The target was glutathione S-transferase 3 from Petrosaviidae, possibly a single domain of it.

Target sequence: MAPLKLYGMPLSPNVVRVATVLNEKGLDFEIVPVDLTTGAHKQPDFLALNPFGQIPALVDGDEVLFESRAINRYIASKYASEGTDLLPATASAAKLEVWLEVESHHFHPNASPLVFQLLVRPLLGGAPDAAVVEKHAEQLAKVLDVYEAHLARNKYLAGDEFTLADANHALLPALTSARPPRPGCVAARPHVKAWWEAIAARPAFQKTVAAIPLPPPPSSSA

Starting nanobody, numbered sequentially along the chain: EVQLVESGGGLVQAGGSLRLSCAASGFTFSSALLTWYRQAPGKEREWVAAINIGGSTRYADSVKGRFTISRDNSKNTVYLQMNSLKPEDTAVYYCNVLKVVDRDFLVSYWGQGTQVTVSS

The predicted pose of the binder on its target:
Amino acid sequence: MAPLKLYGMPLSPNVVRVATVLNEKGLDFEIVPVDLTTGAHKQPDFLALNPFGQIPALVDGDEVLFESRAINRYIASKYASEGTDLLPATASAAKLEVWLEVESHHFHPNASPLVFQLLVRPLLGGAPDAAVVEKHAEQLAKVLDVYEAHLARNKYLAGDEFTLADANHALLPALTSARPPRPGCVAARPHVKAWWEAIAARPAFQKTVAAIPLPPPPSSSA
Amino acid sequence: EVQLVESGGGLVQAGGSLRLSCAASGFTFSSALLTWYRQAPGKEREWVAAINIGGSTRYADSVKGRFTISRDNSKNTVYLQMNSLKPEDTAVYYCNVLKVVDRDFLVSYWGQGTQVTVSS
């Protein structure tokens, strides 16, 4: 069977989101480089895969898809019998869809800028933008209050089982080596903390982290 | 077009020294995190050392005190001075450049690697 082709760059958050789901399914895939710094994403051959000129795109035989969350839904459905069942019949499909939308519209737009400012910028030797941090930290705290109340009654977002709704969050634990960008924000919310740690403990998440070409976070002297 | 070329590898006796170089073209080194990684046969690639845009350095515990990373932005070159080499340091050594483009976009480039072999 020819491997799946994932068009993008390994460090793109949306490429990482797809790679995490591919690893949950145990599927072979090849990353086909699309170098955004050369404008490869705006050339006719890539625009044929995604007319918006954004990574990632997935090619699976005759199927060509873009939008990382749609790609992940396709993978979870088509390869349902492979690896982790991310759309289990025991989960409410309606509730799973709700939490897919919550991740896309509420969680990611606040969490992703915080990861960049608080973890990526210092790694490079830069300083966080204080206004960006303040704005998104305030909004993320409100989002996590909603998660905390929900996770007090549910082990995972769609119920008792890990699903695609949880898996789509894996980007942030992967980039932080399981350390949240605002540790006190997560630590104050014990059910969010337990949920975050459960994602970080998954072998597919750990495999994705090992493939990310970033130095580890600073370690303490022993 | 970004190109990274490592050099300075070779065969050396245990306790010896080597200096690796990685020269870049096609971008400005001064705005990048520069790192060295290594990969021994049958093992995963592991981080060795990093030098950030401000010149601060970090090292893996296994090489701390023996290896020194440095950069010369005027030559677009990063160096790894390796002293007190051990057979366990035998690996292909790769340089890596990590930078932000367009304020938010993170890009990474790899060299092809240079072999270091430390004989007992």
């Amino acid at each position: 069977m020819a491997p799946l082709k994932l068009y993008g760059m390994p460090l793109s958050p949306n490429v990482v989101r797809v790679a995490t789901v591919l690893n949950e399914k145990g599927l072979d895939f090849e990353i086909v480089p699309v170098d955004l710094t050369t404008g490869a994403h705006k050339q006719p051959d890539f625009l044929a895969l995604n007319p918006f000129g954004q990574i990632p795109a997935l090619v699976d035989g005759d199927e060509v898809l873009f939008e990382s969350r749609a790609i992940n839904r396709y993978i979870a459905s088509k390869y349902a019998s492979e690896g982790t069942d991310l759309l289990p019949a025991t989960a409410s499909a309606a509730k799973l869809e709700v939490w897919l939308e919550v991740e896309s519209h509420h969680f990611h737009p606040n969490a992703s800028p915080l990861v960049f400012q608080l973890l990526v910028r210092p790694l490079l030797g830069g300083a966080p933008d204080a206004a960006v941090v303040e704005k998104h930290a305030e909004q993320l705290a409100k989002v996590l209050d909603v998660y905390e109340a929900h996770l007090a009654r549910n082990k995972y977002l769609a119920g008792d089982e890990f699903t695609l709704a949880d898996a789509n969050h894996a980007l942030l634990p992967a980039l932080t080596s399981a350390r949240p960008p605002r540790p006190g924000c997560v630590a104050a919310r014990p059910h969010v903390k337990a949920w975050w740690e459960a994602i970080a403990a998954r072998p597919a998440f750990q495999k994705t982290v090992a493939a990310i070409p970033l130095p580890p976070p600073p370690s303490s002297s022993a | 077009e970004v190109q990274l070329v490592e050099s300075g590898g070779g065969l050396v006796q245990a306790g010896g020294s080597l200096r690796l170089s990685c020269a870049a073209s096609g971008f400005t080194f001064s705005s990048a995190l520069l790192t060295w990684y290594r990969q021994a046969p049958g093992k995963e690639r592991e981080w060795v050392a990093a030098i950030n845009i401000g010149g601060s350095t970090r090292y893996a515990d296994s090489v701390k005190g023996r290896f020194t990373i440095s950069r010369d932005n005027s030559k677009n070159t990063v160096y790894l001075q390796m002293n007190s080499l051990k057979p366990e340091d035998t690996a292909v050594y790769y340089c890596n450049v990590l930078k932000v483009v367009d304020r938010d976009f993170l890009v990474s480039y790899w060299g092809q690697g240079t072999q270091v072999t430390v004989s007992s």

Every structure and binding outcome described here comes from computational prediction rather than measurement.

## Mutant N52K

In the binder's CDR2, N52 lay against target residues L124 and G125, where a helix gives way to a loop. Mutation to lysine greatly diminished predicted binding, and the starting design remained the template. The mutant could not be placed reliably on the target. A long, charged side chain was probably ill suited to this close approach to leucine and glycine.

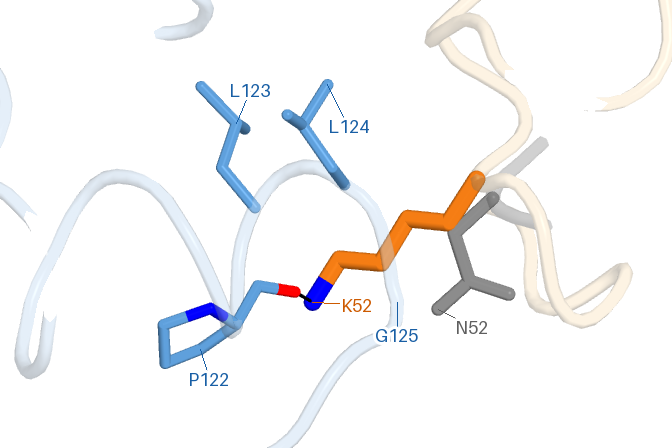
N52K beside target P122, L123, L124 and G125, with the old side chain gray, the new one orange and target residues blue. Dashes in these pictures mark polar contacts in a single prediction; the text follows the consensus of the predictions, so the two can differ.

## Mutant T35V

The binder's T35, in CDR1, only grazed target P215. Following T35V, the target was predicted to be bound better, and this mutant became the template. V35 rested against P215, while binder L33 lost its contact with that proline. Valine resembles threonine in shape but carries a methyl in place of the hydroxyl, which likely suited the nonpolar proline ring.

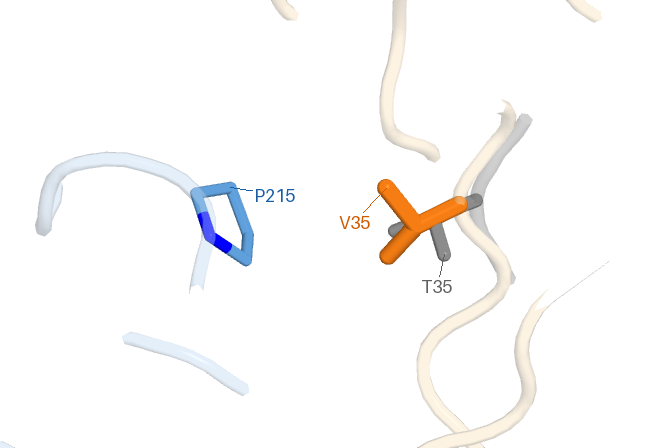
T35V beside target P215.

## Mutant R103E

In CDR3, R103 made only marginal contact with target F116. The R103E variant had a predicted affinity similar to the template's and was not kept. Glutamate also just brushed F116, suggesting that neither charge found a useful partner in this setting.

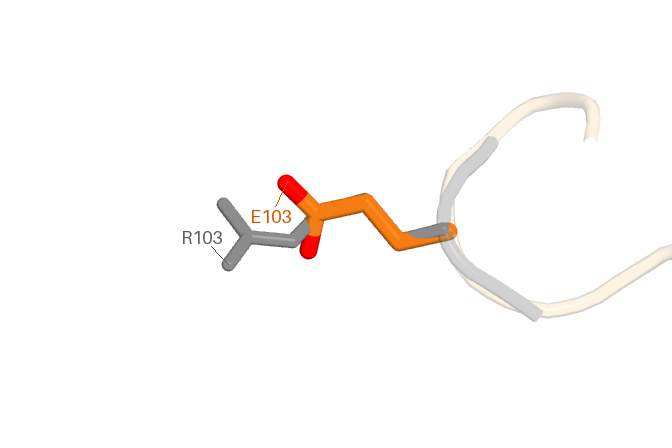
R103E, with no target residue near enough to be drawn.

## Mutant L33N

The CDR1 residue L33 sat against the target's helical leucines L123 and L124. With L33N applied, predicted binding was sharply reduced, and no dependable binding arrangement emerged. Asparagine is roughly as large as leucine, but its polar amide presumably made a poor partner for this hydrophobic patch.

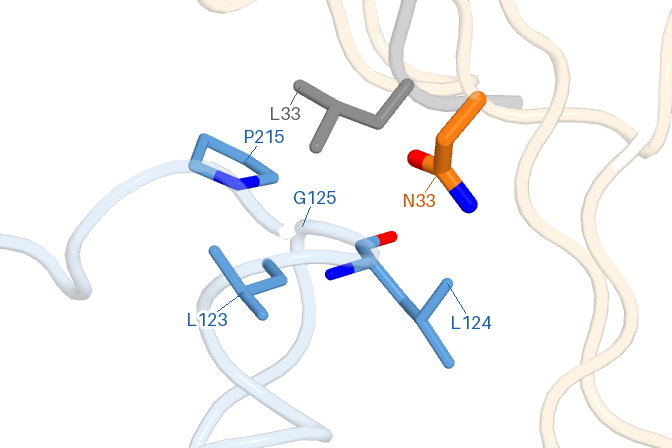
L33N near target L123, L124, G125 and P215.

## Mutant L33Y

The same leucine, in contact with target L123 and L124, was next replaced by tyrosine. Modelled binding became much worse. Yet Y33 kept both contacts and reached P215, while binder L106 gained contacts with target L124 and L214. The contacts did not explain the loss, although the bulky ring may have fitted less comfortably than leucine.

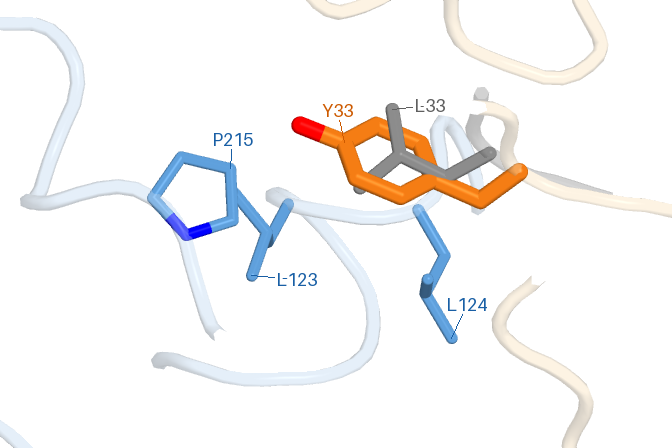
L33Y near target L123, L124 and P215.

## Mutant V107S

The binder's V107, in CDR3, leaned on M9 in a target loop. Mutation to serine severely weakened predicted binding and left the binder's position uncertain. Small, polar serine probably could not replace the hydrophobic surface that valine offered to methionine.

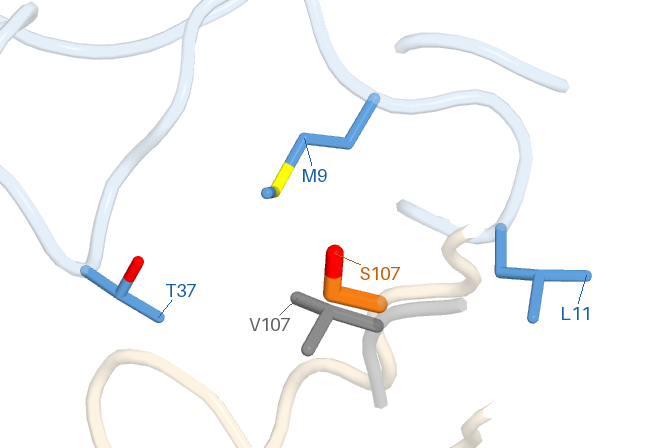
V107S near target M9, L11 and T37.

## Mutant Y109R

In CDR3, Y109 formed hydrogen bonds to target D35 and T37 and also lay against D35. Following Y109R, the target was predicted to be bound less well than by the template. The binder shifted, and R109 met target P33 instead. Binder F105 left target L36 for L11 and V120, which L106 no longer touched, and V100 reached target L124. Arginine might have paired with the acidic D35 but did not, suggesting that tyrosine's geometry helped hold the loop in place.

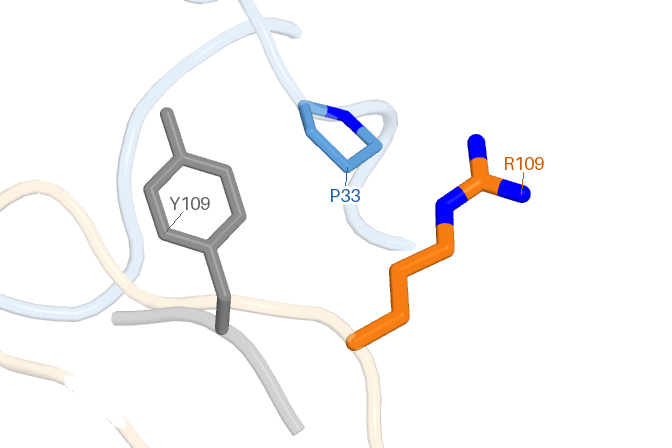
Y109R beside target P33, with the old binder superimposed on the new pose.

## Mutant L33I

Binder L33, the partner of target L123 and L124, was changed to its isomer isoleucine. The variant's computed affinity was far lower than the template's. I33 retained L124 but lost L123, while binder V100 gained a contact with L124. Hydrophobicity alone was apparently insufficient, and branching closer to the backbone may have kept the side chain from spanning both leucines.

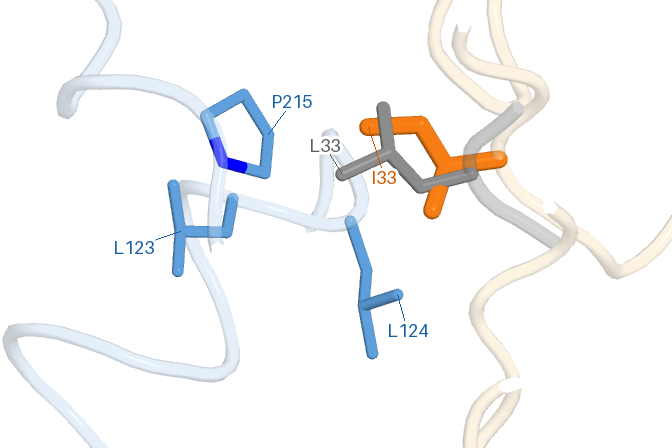
L33I near target L123, L124 and P215.

## Mutant L33R

Arginine was also placed at position 33, where leucine had touched target L123 and L124. With L33R applied, predicted binding fell steeply, and no trustworthy model of the complex was obtained. Burying a charge against leucines would be costly. Together, the mutations here suggested a need for both leucine's nonpolar character and its shape.

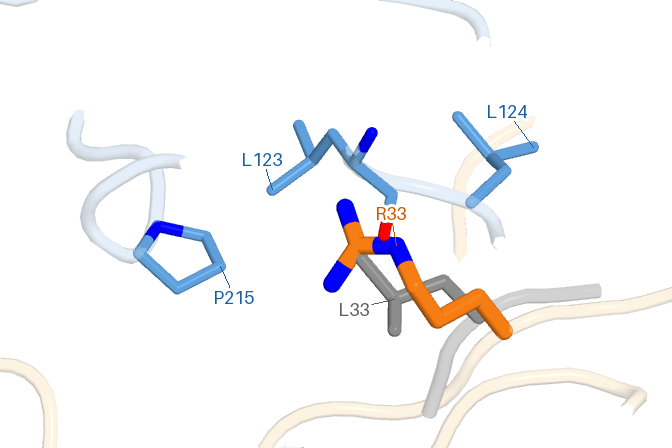
L33R near target L123, L124 and P215, with the mutant superimposed on the template's pose.

## Mutant L106I

The CDR3 residue L106 bridged target L11, in a loop, and V120, in a helix. With isoleucine in its place, modelled binding became much worse. I106 still touched both residues, and binder V100 gained target L124, so the contacts offered no clear explanation. Isoleucine's different branching may have strained the loop or fitted the site less well.

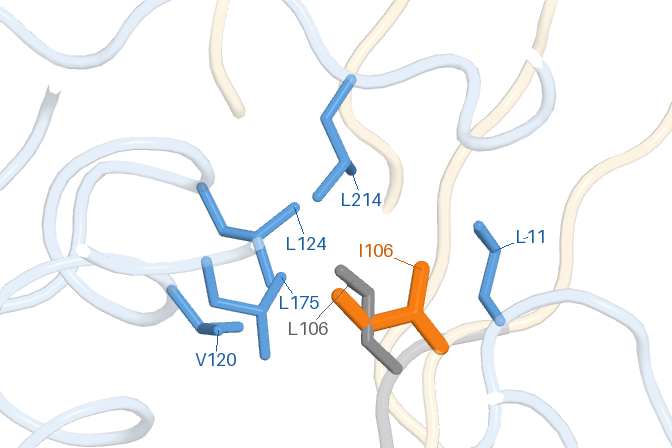
L106I among target L11, V120, L124, L175 and L214.

## Mutant D104E

In CDR3, D104 lay at the fringe of the interface, scarcely reaching target F116. The D104E mutation enhanced predicted binding and joined T35V in the template. Glutamate preserved the negative charge and added a methylene group, but its contact with F116 remained marginal. The contacts did not account for the gain.

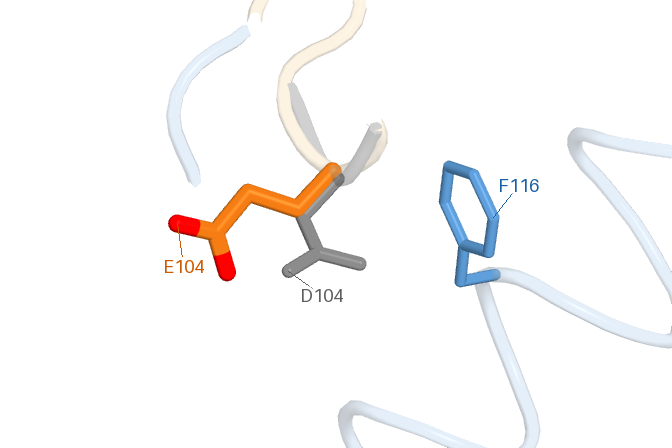
D104E near target F116.

## Mutant R103E alongside E104

R103, still only brushing target F116, was again changed to glutamate, now next to E104. Following this mutation, the target was predicted to be bound better, and the mutant became the template. E103 formed a salt bridge with target R121. Elsewhere, binder Y37 lost a hydrogen bond to the backbone of target L214, and binder N52 lost contact with L124.

The new charge pair plausibly outweighed these losses. Since the same mutation had made no clear difference beside D104, the neighboring E104 may have helped position E103.

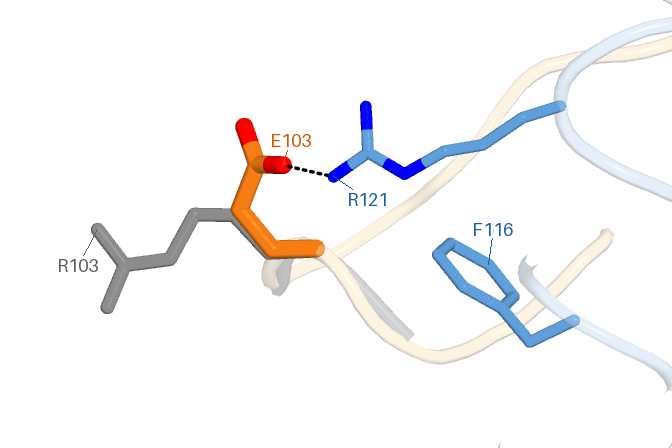
R103E near target F116 and R121.

## Mutant V35S

In this template, binder V35 touched target P215 only lightly. The V35S variant had a far lower predicted affinity. S35 also grazed P215, while binder L33 regained P215 and N52 regained L124, so the contacts did not explain the decline. Considered with T35V, the result suggested a preference for a branched, nonpolar side chain, perhaps partly to support neighboring binder residues.

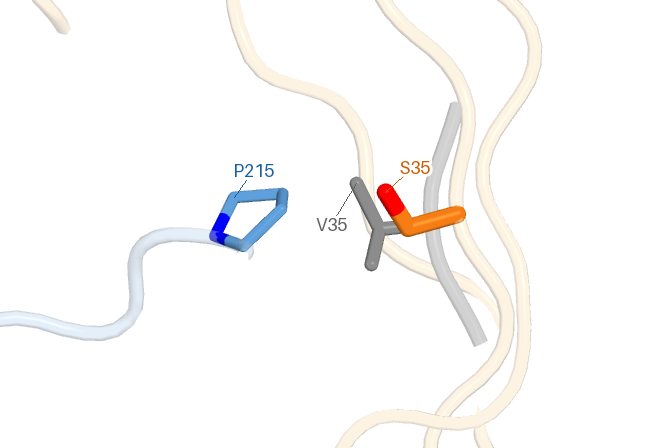
V35S beside target P215.

## Mutant V101Y

The binder's V101, in CDR3, rested on the target's helical residues L36 and T37. With V101Y applied, predicted binding was greatly reduced. Y101 kept both contacts. Binder V35 settled against target P215 and Y109 against T37, while L98 lost P215. These small changes gave no clear cause, though tyrosine may have been too bulky for a site that accommodated valine.

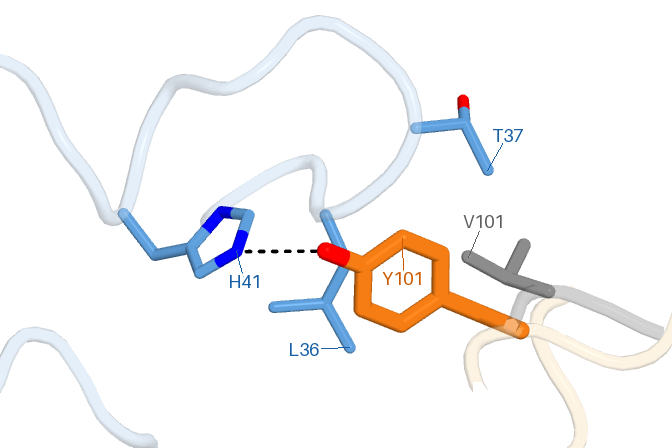
V101Y near target L36, T37 and H41.

## Mutant L106N

Binder L106, lying between target L11 and V120, was changed to asparagine. Modelled binding became far worse, and the mutant had no well-defined position on the target. An amide probably could not satisfy its hydrogen bonds in these nonpolar surroundings. With L106I, this suggested that shape and hydrophobicity both mattered here.

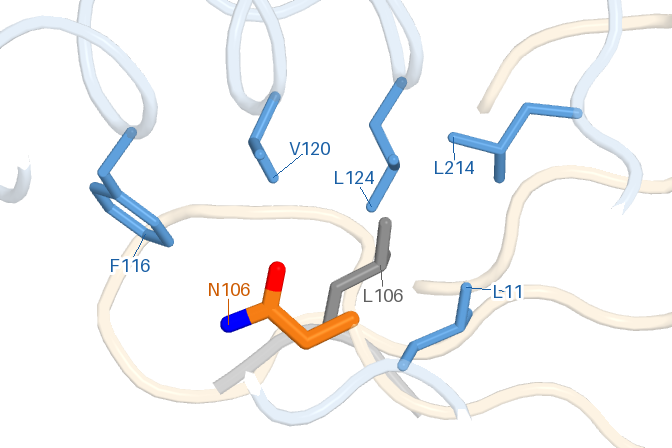
L106N among target L11, F116, V120, L124 and L214, with the mutant superimposed on the template's pose.

## What the predictions favored

The best design carried T35V, R103E and D104E. It was predicted to bind far better than the starting nanobody, although its modelled interface was only moderately certain.

Final sequence: EVQLVESGGGLVQAGGSLRLSCAASGFTFSSALLVWYRQAPGKEREWVAAINIGGSTRYADSVKGRFTISRDNSKNTVYLQMNSLKPEDTAVYYCNVLKVVDEEFLVSYWGQGTQVTVSS

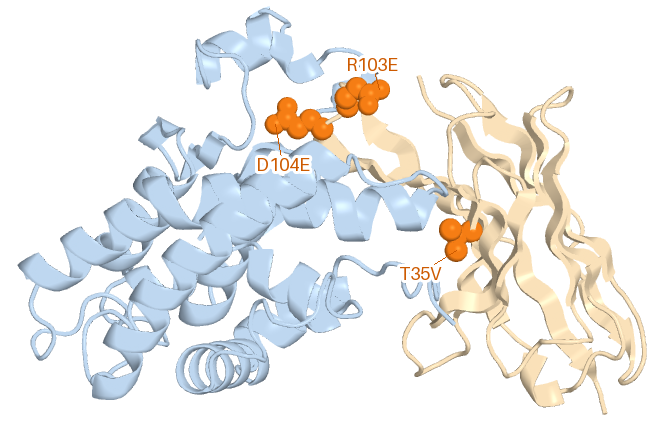
The final complex, with the target pale blue, the binder pale orange and the mutated side chains shown as orange spheres.

The predictions favored closely fitted nonpolar side chains across much of the interface: binder L33 against target L123 and L124, L106 against L11 and V120, V107 against M9, V101 against L36 and T37, and V35 near P215. Polar residues were favored in specific places: N52 beside target G125, Y109 hydrogen bonded to D35 and T37, and E103, accompanied by E104, paired with R121.

Other contacts were present but untested. Binder Y37, W47, L98 and W110 lined the target's proline-rich stretch from P213 to P216, R58 hydrogen bonded to the backbone of P216, and I53 made a backbone hydrogen bond with L124.

The predictions argued against the polar or charged replacements tried at binder positions 33, 35, 106 and 107, long basic residues at 52 and 109, and tyrosine at 33 and 101. Even isoleucine was a poor substitute at 33 and 106, where the target appeared to prefer leucine's particular shape.